# A helical minibinder against a Rhizophagus ubiquitin-like domain-containing protein

The surface covered by the binder was a largely nonpolar patch of strands, loops and a short helical segment, with glutamates and exposed backbone groups offering polar partners. It belonged to a ubiquitin-like domain-containing protein from Rhizophagus, of which the sequence below may be a single domain.

Target sequence: MTEITLNCLIVPIGKLMNIPCIKVMQSITFYKASTYRELETVIQSRLGVPFNKIPLKFCIIQAESGIEKEMDGYDTFDEIFTSTEEPKAEHFHITVYPQSE

Starting minibinder, 92 residues: MSRSSRKARRALDKRMERVEGLLSSDDSSESSQKGAFDMFADILSDFDDDDSDVKQARRYLRFIRRQARKNPARLRTFLRALARWLEEILSR

Predicted complex (target, then binder):
Amino acid sequence: MTEITLNCLIVPIGKLMNIPCIKVMQSITFYKASTYRELETVIQSRLGVPFNKIPLKFCIIQAESGIEKEMDGYDTFDEIFTSTEEPKAEHFHITVYPQSE
Amino acid sequence: MSRSSRKARRALDKRMERVEGLLSSDDSSESSQKGAFDMFADILSDFDDDDSDVKQARRYLRFIRRQARKNPARLRTFLRALARWLEEILSR
Repeated sequence: MTEITLNCLIVPIGKLMNIPCIKVMQSITFYKASTYRELETVIQSRLGVPFNKIPLKFCIIQAESGIEKEMDGYDTFDEIFTSTEEPKAEHFHITVYPQSE
Repeated sequence: MSRSSRKARRALDKRMERVEGLLSSDDSSESSQKGAFDMFADILSDFDDDDSDVKQARRYLRFIRRQARKNPARLRTFLRALARWLEEILSR
């Protein structure tokens, strides 16, 4: 089983406006076969009440450009992170937003 | 517009556009990106210190600036997040 560690930056806008600063940076380790729904569940749990039920949207941060691309076209991390593009530990890989109202 | 006049809002919007341009440029320097934190601080200085959203904005700015200093590889992403956050505050 192959694991991947994702460094996520939560953008505190909308319903996430008042999350504590320390929680905006989340490092989460998953199996590559995991889904982004599992990512949502983990982040919601780490944010805790009252933020734990807020629907989330995710963007992939492309390593060299820093350009964000929405994840909603992918089901698993295997589809997102191919063998030719290893995530670097010093970078953010995902930005997290509240789902639009 | 409870927080600014029309003229002050236009000056603010121009500052935000300059930051977005810097973030869109492939060749922006680390020094220029770090200067963007000063631009954000200047923008926030025009708002009421007692506003809870402004207080929170200042806390995030200090926190993110500290984190970016520790890990410059994350600087562009931090700046992009701050810009989106500030736009949210300014639209209220």

Every structure and every effect on binding described here was predicted by computation, and none was measured.

The starting binder met the target with its third and fourth helices and the loop between them. Helix 3 lay against target Pro12 and the stretch from Ile19 to Met25. Helix 4 ran from target Glu90 and Phe92, across Leu9 and Val11, to Ile13 and Met17. Each variant carried one replacement and was compared with the reference, the best design up to that point.

## Arg74→Ile

Replacing Arg74 with isoleucine in binder helix 4 made the modelled interaction far weaker. The arginine had hydrogen-bonded to the backbone of target Glu90 and rested against His91 and Phe92. Isoleucine kept target Phe92 and reached Met25, but gave up Glu90 and His91, while binder Phe78 lost its own contact with target Met25. A short, branched side chain may have been unable to span this site. The starting design remained the reference.

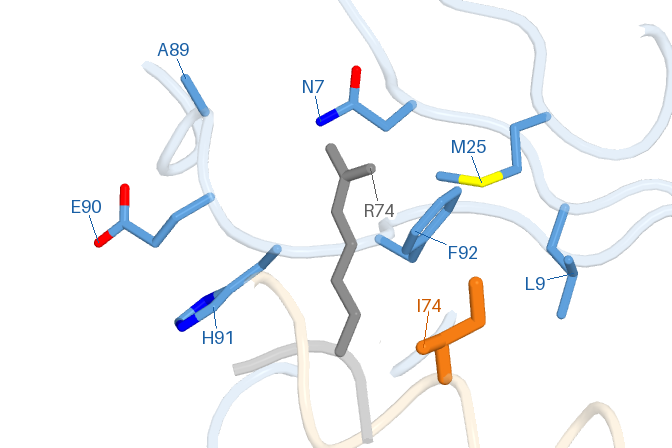
Arg74→Ile is shown with the old side chain in gray, the new one in orange, and target residues including Met25, Glu90, His91 and Phe92 in blue. Throughout, dashed lines are the polar contacts of just the one model drawn; a bond that most other predictions lack is treated as absent in the text.

## Arg59→Met

The modelled interaction became much weaker with Arg59→Met in binder helix 3. Arginine had only grazed target Cys21, and the variant could not be placed on the target with confidence. So slight a contact did not explain so large a loss. Arginine was retained.

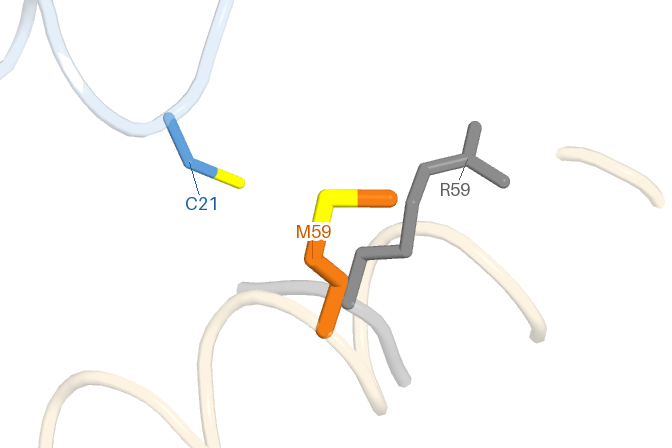
Arg59→Met appears beside target Cys21, with the variant laid onto the earlier design's pose.

## Phe78→His

Histidine in place of Phe78, in binder helix 4, greatly weakened the modelled interaction. Phenylalanine had sat among target Leu9, Met25 and Phe92. The variant adopted a different pose, in which histidine formed hydrogen bonds with target Glu68 and Tyr97 and leaned on the latter. The nonpolar cluster was probably a poor home for a ring whose nitrogens need polar partners. The replacement was discarded.

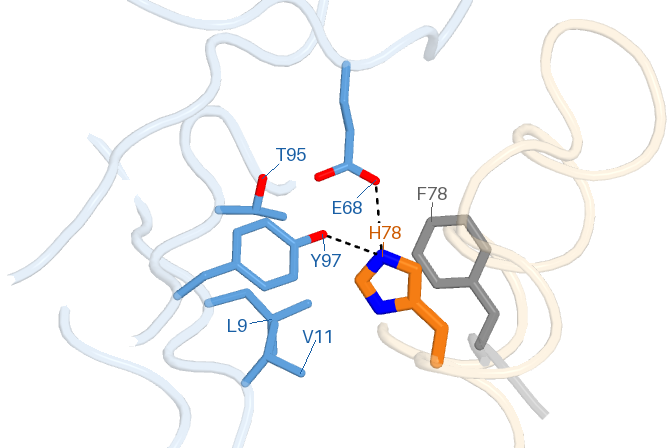
Phe78→His is drawn with target Leu9, Val11, Glu68, Thr95 and Tyr97, with the old binder laid onto the new pose.

## Phe63→Leu

With Phe63→Leu in binder helix 3, the modelled interaction was far weaker. The phenyl ring had covered target Cys21, Ile22, Val24 and Met25, whereas no reliable binding arrangement emerged for leucine. Since both residues are hydrophobic, the breadth or flatness of the ring may have mattered. The starting design was still the reference.

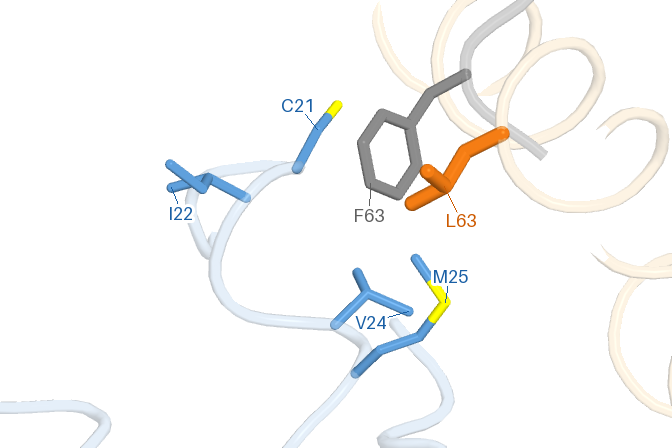
Phe63→Leu is seen with target Cys21, Ile22, Val24 and Met25.

## Glu88→Tyr

Exchanging Glu88 for tyrosine, near the end of binder helix 4, made the modelled interaction stronger. Glutamate had touched only target Ile13, while tyrosine extended over Gly14 and Met17 as well. A large, uncharged side chain plausibly suited this nonpolar loop better than a carboxylate, which is costly to remove from water. This variant became the reference.

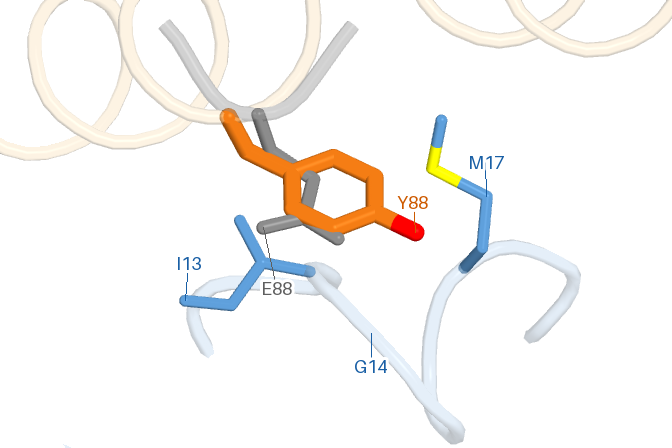
Glu88→Tyr is shown against target Ile13, Gly14 and Met17.

## Ile89→Ala

A weaker modelled interaction followed Ile89→Ala, at the next position of binder helix 4. Isoleucine had made marginal contact with target Met17, and alanine made no consistent contact at all. The larger side chain may have helped enclose the methionine or supported the binder's own packing, though the contacts alone did not settle this. Isoleucine stayed.

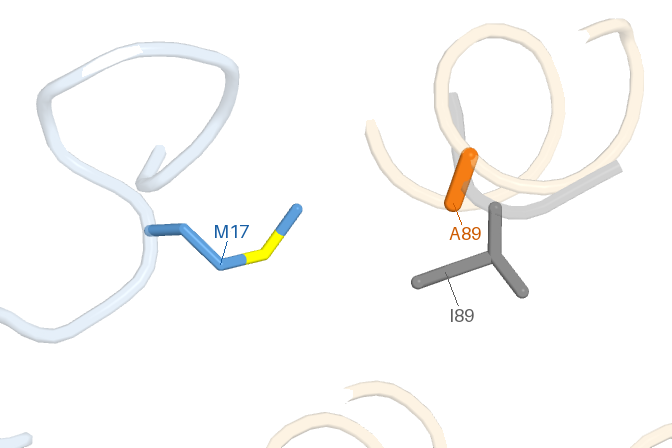
Ile89→Ala appears next to target Met17.

## Gln56→Tyr

The replacement Gln56→Tyr in binder helix 3 left the modelled interaction about the same. In the reference, glutamine lay against target Met17 and hydrogen-bonded to the backbones of Met17 and Ile19. Tyrosine preserved the bond to target Ile19 and spread over Pro12, Met17, Asn18, Ile19 and Cys21, while binder Arg80 gained contact with target Glu68. The wider packing may only have offset the lost hydrogen bond. The variant was not carried forward.

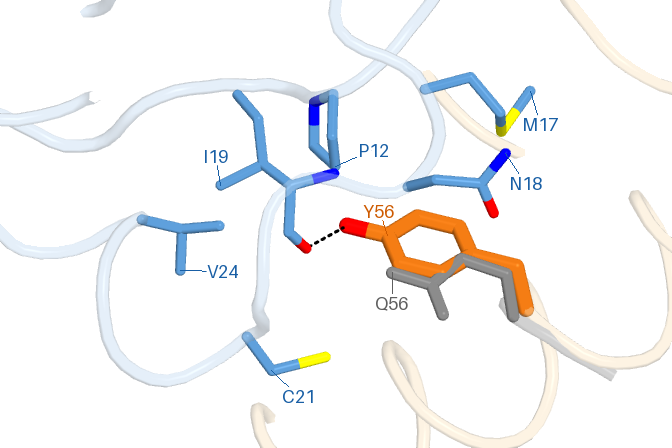
Gln56→Tyr is drawn among target Pro12, Met17, Asn18, Ile19, Cys21 and Val24.

## Trp85→Val

When Trp85 in binder helix 4 became valine, the modelled interaction grew stronger. Tryptophan had rested on target Pro12 and Met17 in the reference. Valine met target Pro12 and Ile13, and binder Ala81 came into contact with target Val11. Removing the bulky indole may have let the helix settle more closely against this loop. The new reference carried Trp85→Val + Glu88→Tyr.

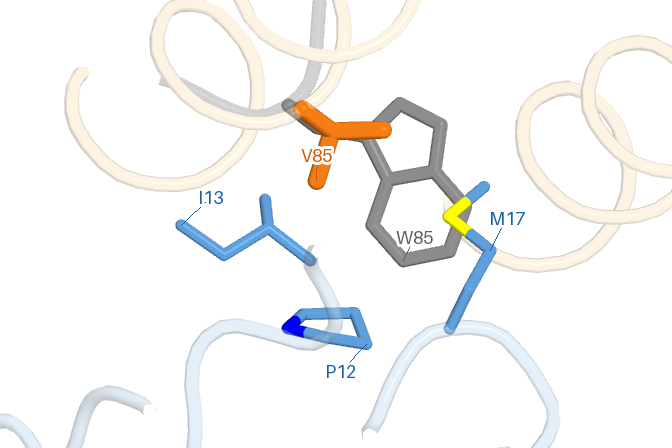
Trp85→Val is shown with target Pro12, Ile13 and Met17.

## Gln67→Glu

Little changed in the modelled interaction with Gln67→Glu in binder helix 3. Both side chains lay against target Met25. They are nearly alike in shape, which suggested that the contact depended on the side chain's bulk and could tolerate a charge at its tip. The reference kept glutamine.

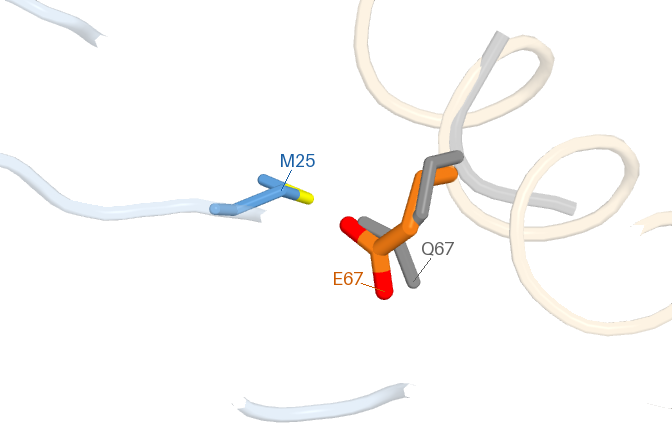
Gln67→Glu is seen beside target Met25.

## Thr77→Val

Valine in place of Thr77, in binder helix 4, gave a modelled interaction of similar strength. Like threonine, it contacted target Ile61 and Phe92. Trading a hydroxyl for a methyl preserved the branched shape, and the added hydrophobicity apparently offered little. Threonine was retained.

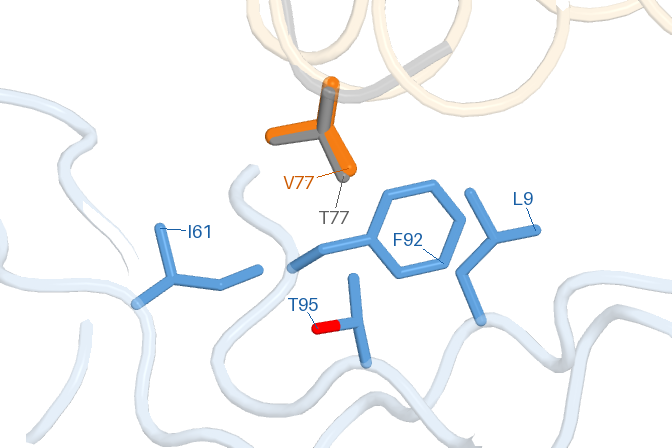
Thr77→Val appears with target Leu9, Ile61, Phe92 and Thr95.

## Phe78→Leu

The modelled interaction held roughly steady after Phe78→Leu in binder helix 4. Leucine still touched target Leu9 and Phe92 but no longer reached Met25, and binder Ala81 lost contact with target Val11. Set beside the histidine variant, made on an earlier reference, this suggested that nonpolar character mattered more here than aromaticity. The reference was unchanged.

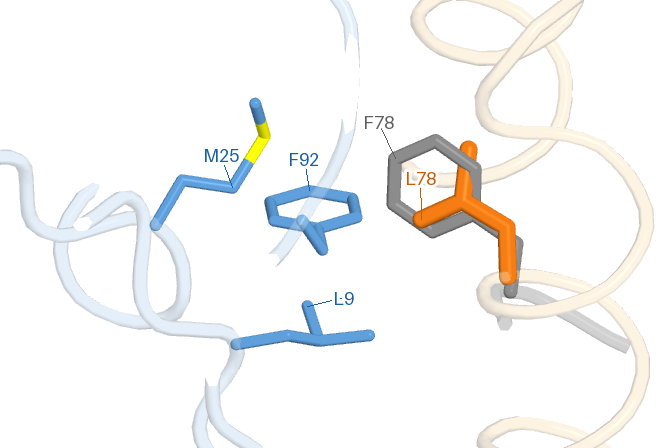
Phe78→Leu is drawn with target Leu9, Met25 and Phe92.

## Arg74→Tyr

Changing Arg74 to tyrosine in binder helix 4 made no clear difference to the modelled interaction. Tyrosine maintained contact with target His91 and Phe92 and added Met25. The hydrogen bond to the backbone of target Glu90 disappeared, as did the contact of binder Ala73 with that residue.

That bond therefore seemed dispensable, at least in this reference. Arginine and tyrosine both reached target His91 whereas isoleucine had not, so reach was a likelier explanation of the results at this position than charge. Arginine stayed in place.

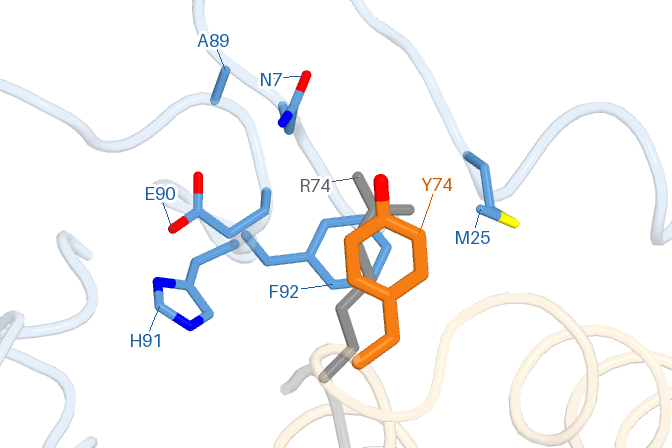
Arg74→Tyr is shown among target Asn7, Met25, Ala89, Glu90, His91 and Phe92.

## Tyr88→Met

With Tyr88→Met in binder helix 4, the modelled interaction was about as strong as before. Methionine covered target Ile13 and Met17 but not Gly14, and binder Asp53 lost contact with target Met17. Tyrosine and methionine were both uncharged and both reached target Met17, unlike the original glutamate, so these features probably counted for more than the ring itself. Tyrosine was kept.

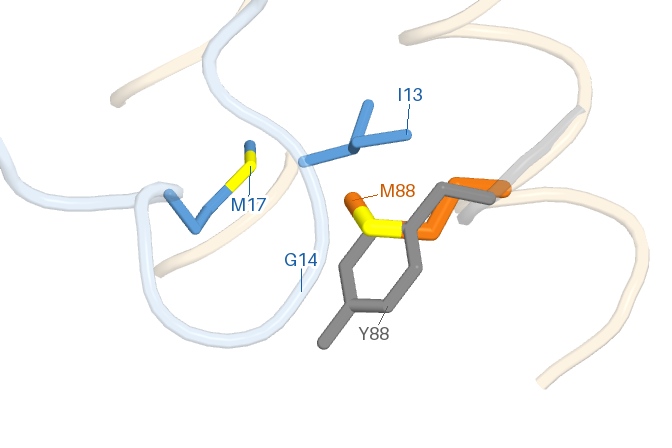
Tyr88→Met is seen against target Ile13, Gly14 and Met17.

## Tyr60→Ala

Shortening Tyr60 to alanine in binder helix 3 left the modelled interaction essentially unchanged. Tyrosine had lain on target Pro12 and Val24, while alanine only brushed Cys21. Binder Gln56 gained contact with target Asn18, which may have compensated in part, but the ring apparently contributed less than its size suggested. The replacement was not adopted.

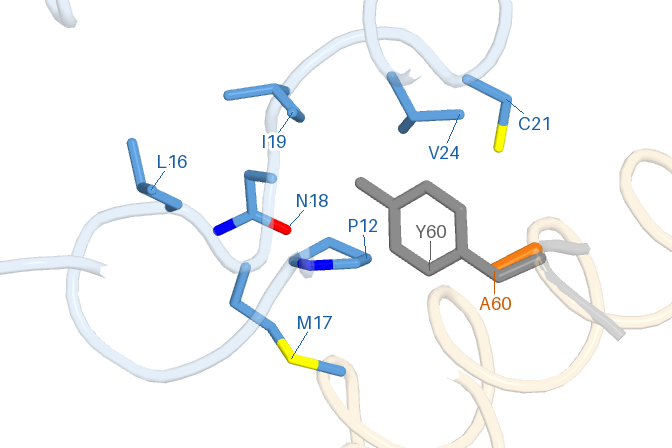
Tyr60→Ala appears with target residues including Pro12, Asn18, Cys21 and Val24.

## Ala57→Ile

The modelled interaction was neither clearly stronger nor clearly weaker with Ala57→Ile in binder helix 3. Isoleucine turned a glancing contact with target Met17 into fuller packing, while binder Ala81 lost touch with target Val11. The gain and loss may have cancelled, and the reference kept alanine.

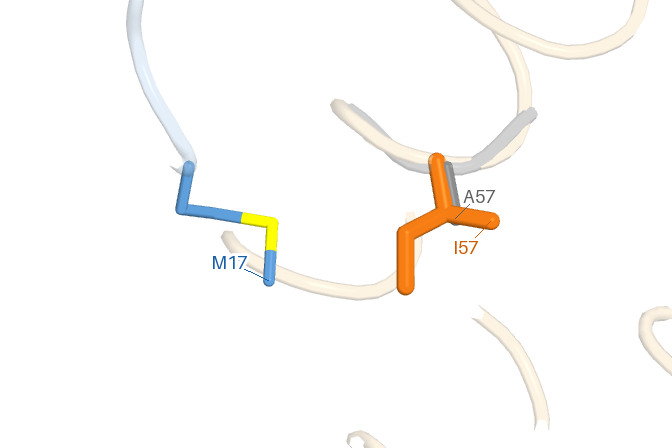
Ala57→Ile is drawn beside target Met17.

## Ser2→Leu

Leucine in place of Ser2, in the binder's N-terminal loop, had no appreciable effect on the modelled interaction. Neither residue made a persistent contact with the target, as would be expected of a position outside the interface. Serine was retained.

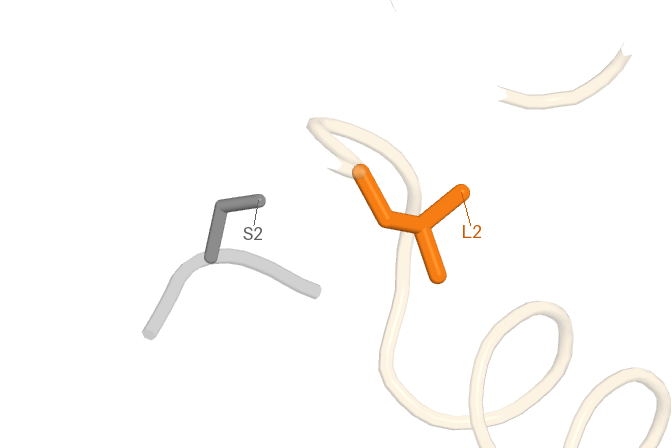
Ser2→Leu is shown with the old binder laid onto the new pose and no target residue near enough to draw.

## The design with Trp85→Val + Glu88→Tyr

The best design overall carried Trp85→Val + Glu88→Tyr. Its modelled interaction was stronger than that of the starting binder, and its interface was predicted with confidence.

Final sequence: MSRSSRKARRALDKRMERVEGLLSSDDSSESSQKGAFDMFADILSDFDDDDSDVKQARRYLRFIRRQARKNPARLRTFLRALARVLEYILSR

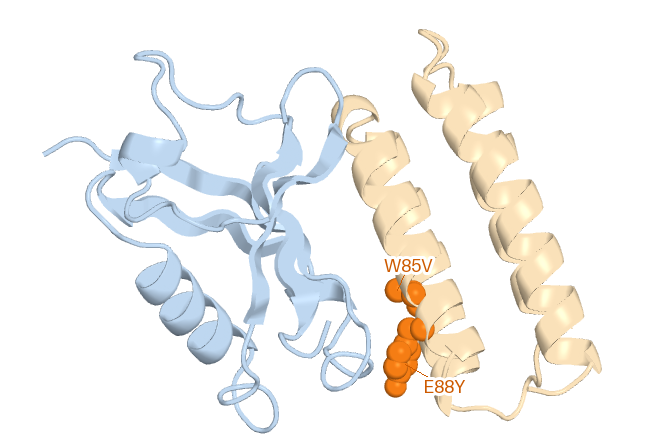
The whole final complex is shown with the target in pale blue, the binder in pale orange, and the side chains from Trp85→Val + Glu88→Tyr as orange spheres.

## What the target asked of a binder

The predictions favored a nonpolar core built on binder positions 63 and 78. Position 63 did best with a broad aromatic ring over target Cys21, Ile22, Val24 and Met25, while position 78 accepted phenylalanine or leucine against target Leu9 and Phe92. Beside them, binder position 74 suited a long side chain, arginine or tyrosine, that reached target His91.

Along the target loop from Pro12 to Met17, the predictions favored a compact valine at binder position 85, a large uncharged residue such as tyrosine or methionine at 88, and isoleucine at 89. Polar contacts completed the final model. Binder Gln56, Asn71, Arg74, Arg76 and Arg80 hydrogen-bonded to the target backbone, and binder Arg84 formed a salt bridge with target Glu68 and a hydrogen bond with target Tyr97, although most of these positions were never varied.

The choices to avoid in the binder, according to the predictions, were leucine at 63, isoleucine at 74, a polar histidine at 78, a bulky tryptophan at 85, glutamate at 88 and alanine at 89. Methionine at 59 was also strongly disfavored, for reasons the contacts did not reveal. Extra packing at binder positions 56 and 57 brought no predicted gain, so a larger contact surface alone was a poor guide to a better design.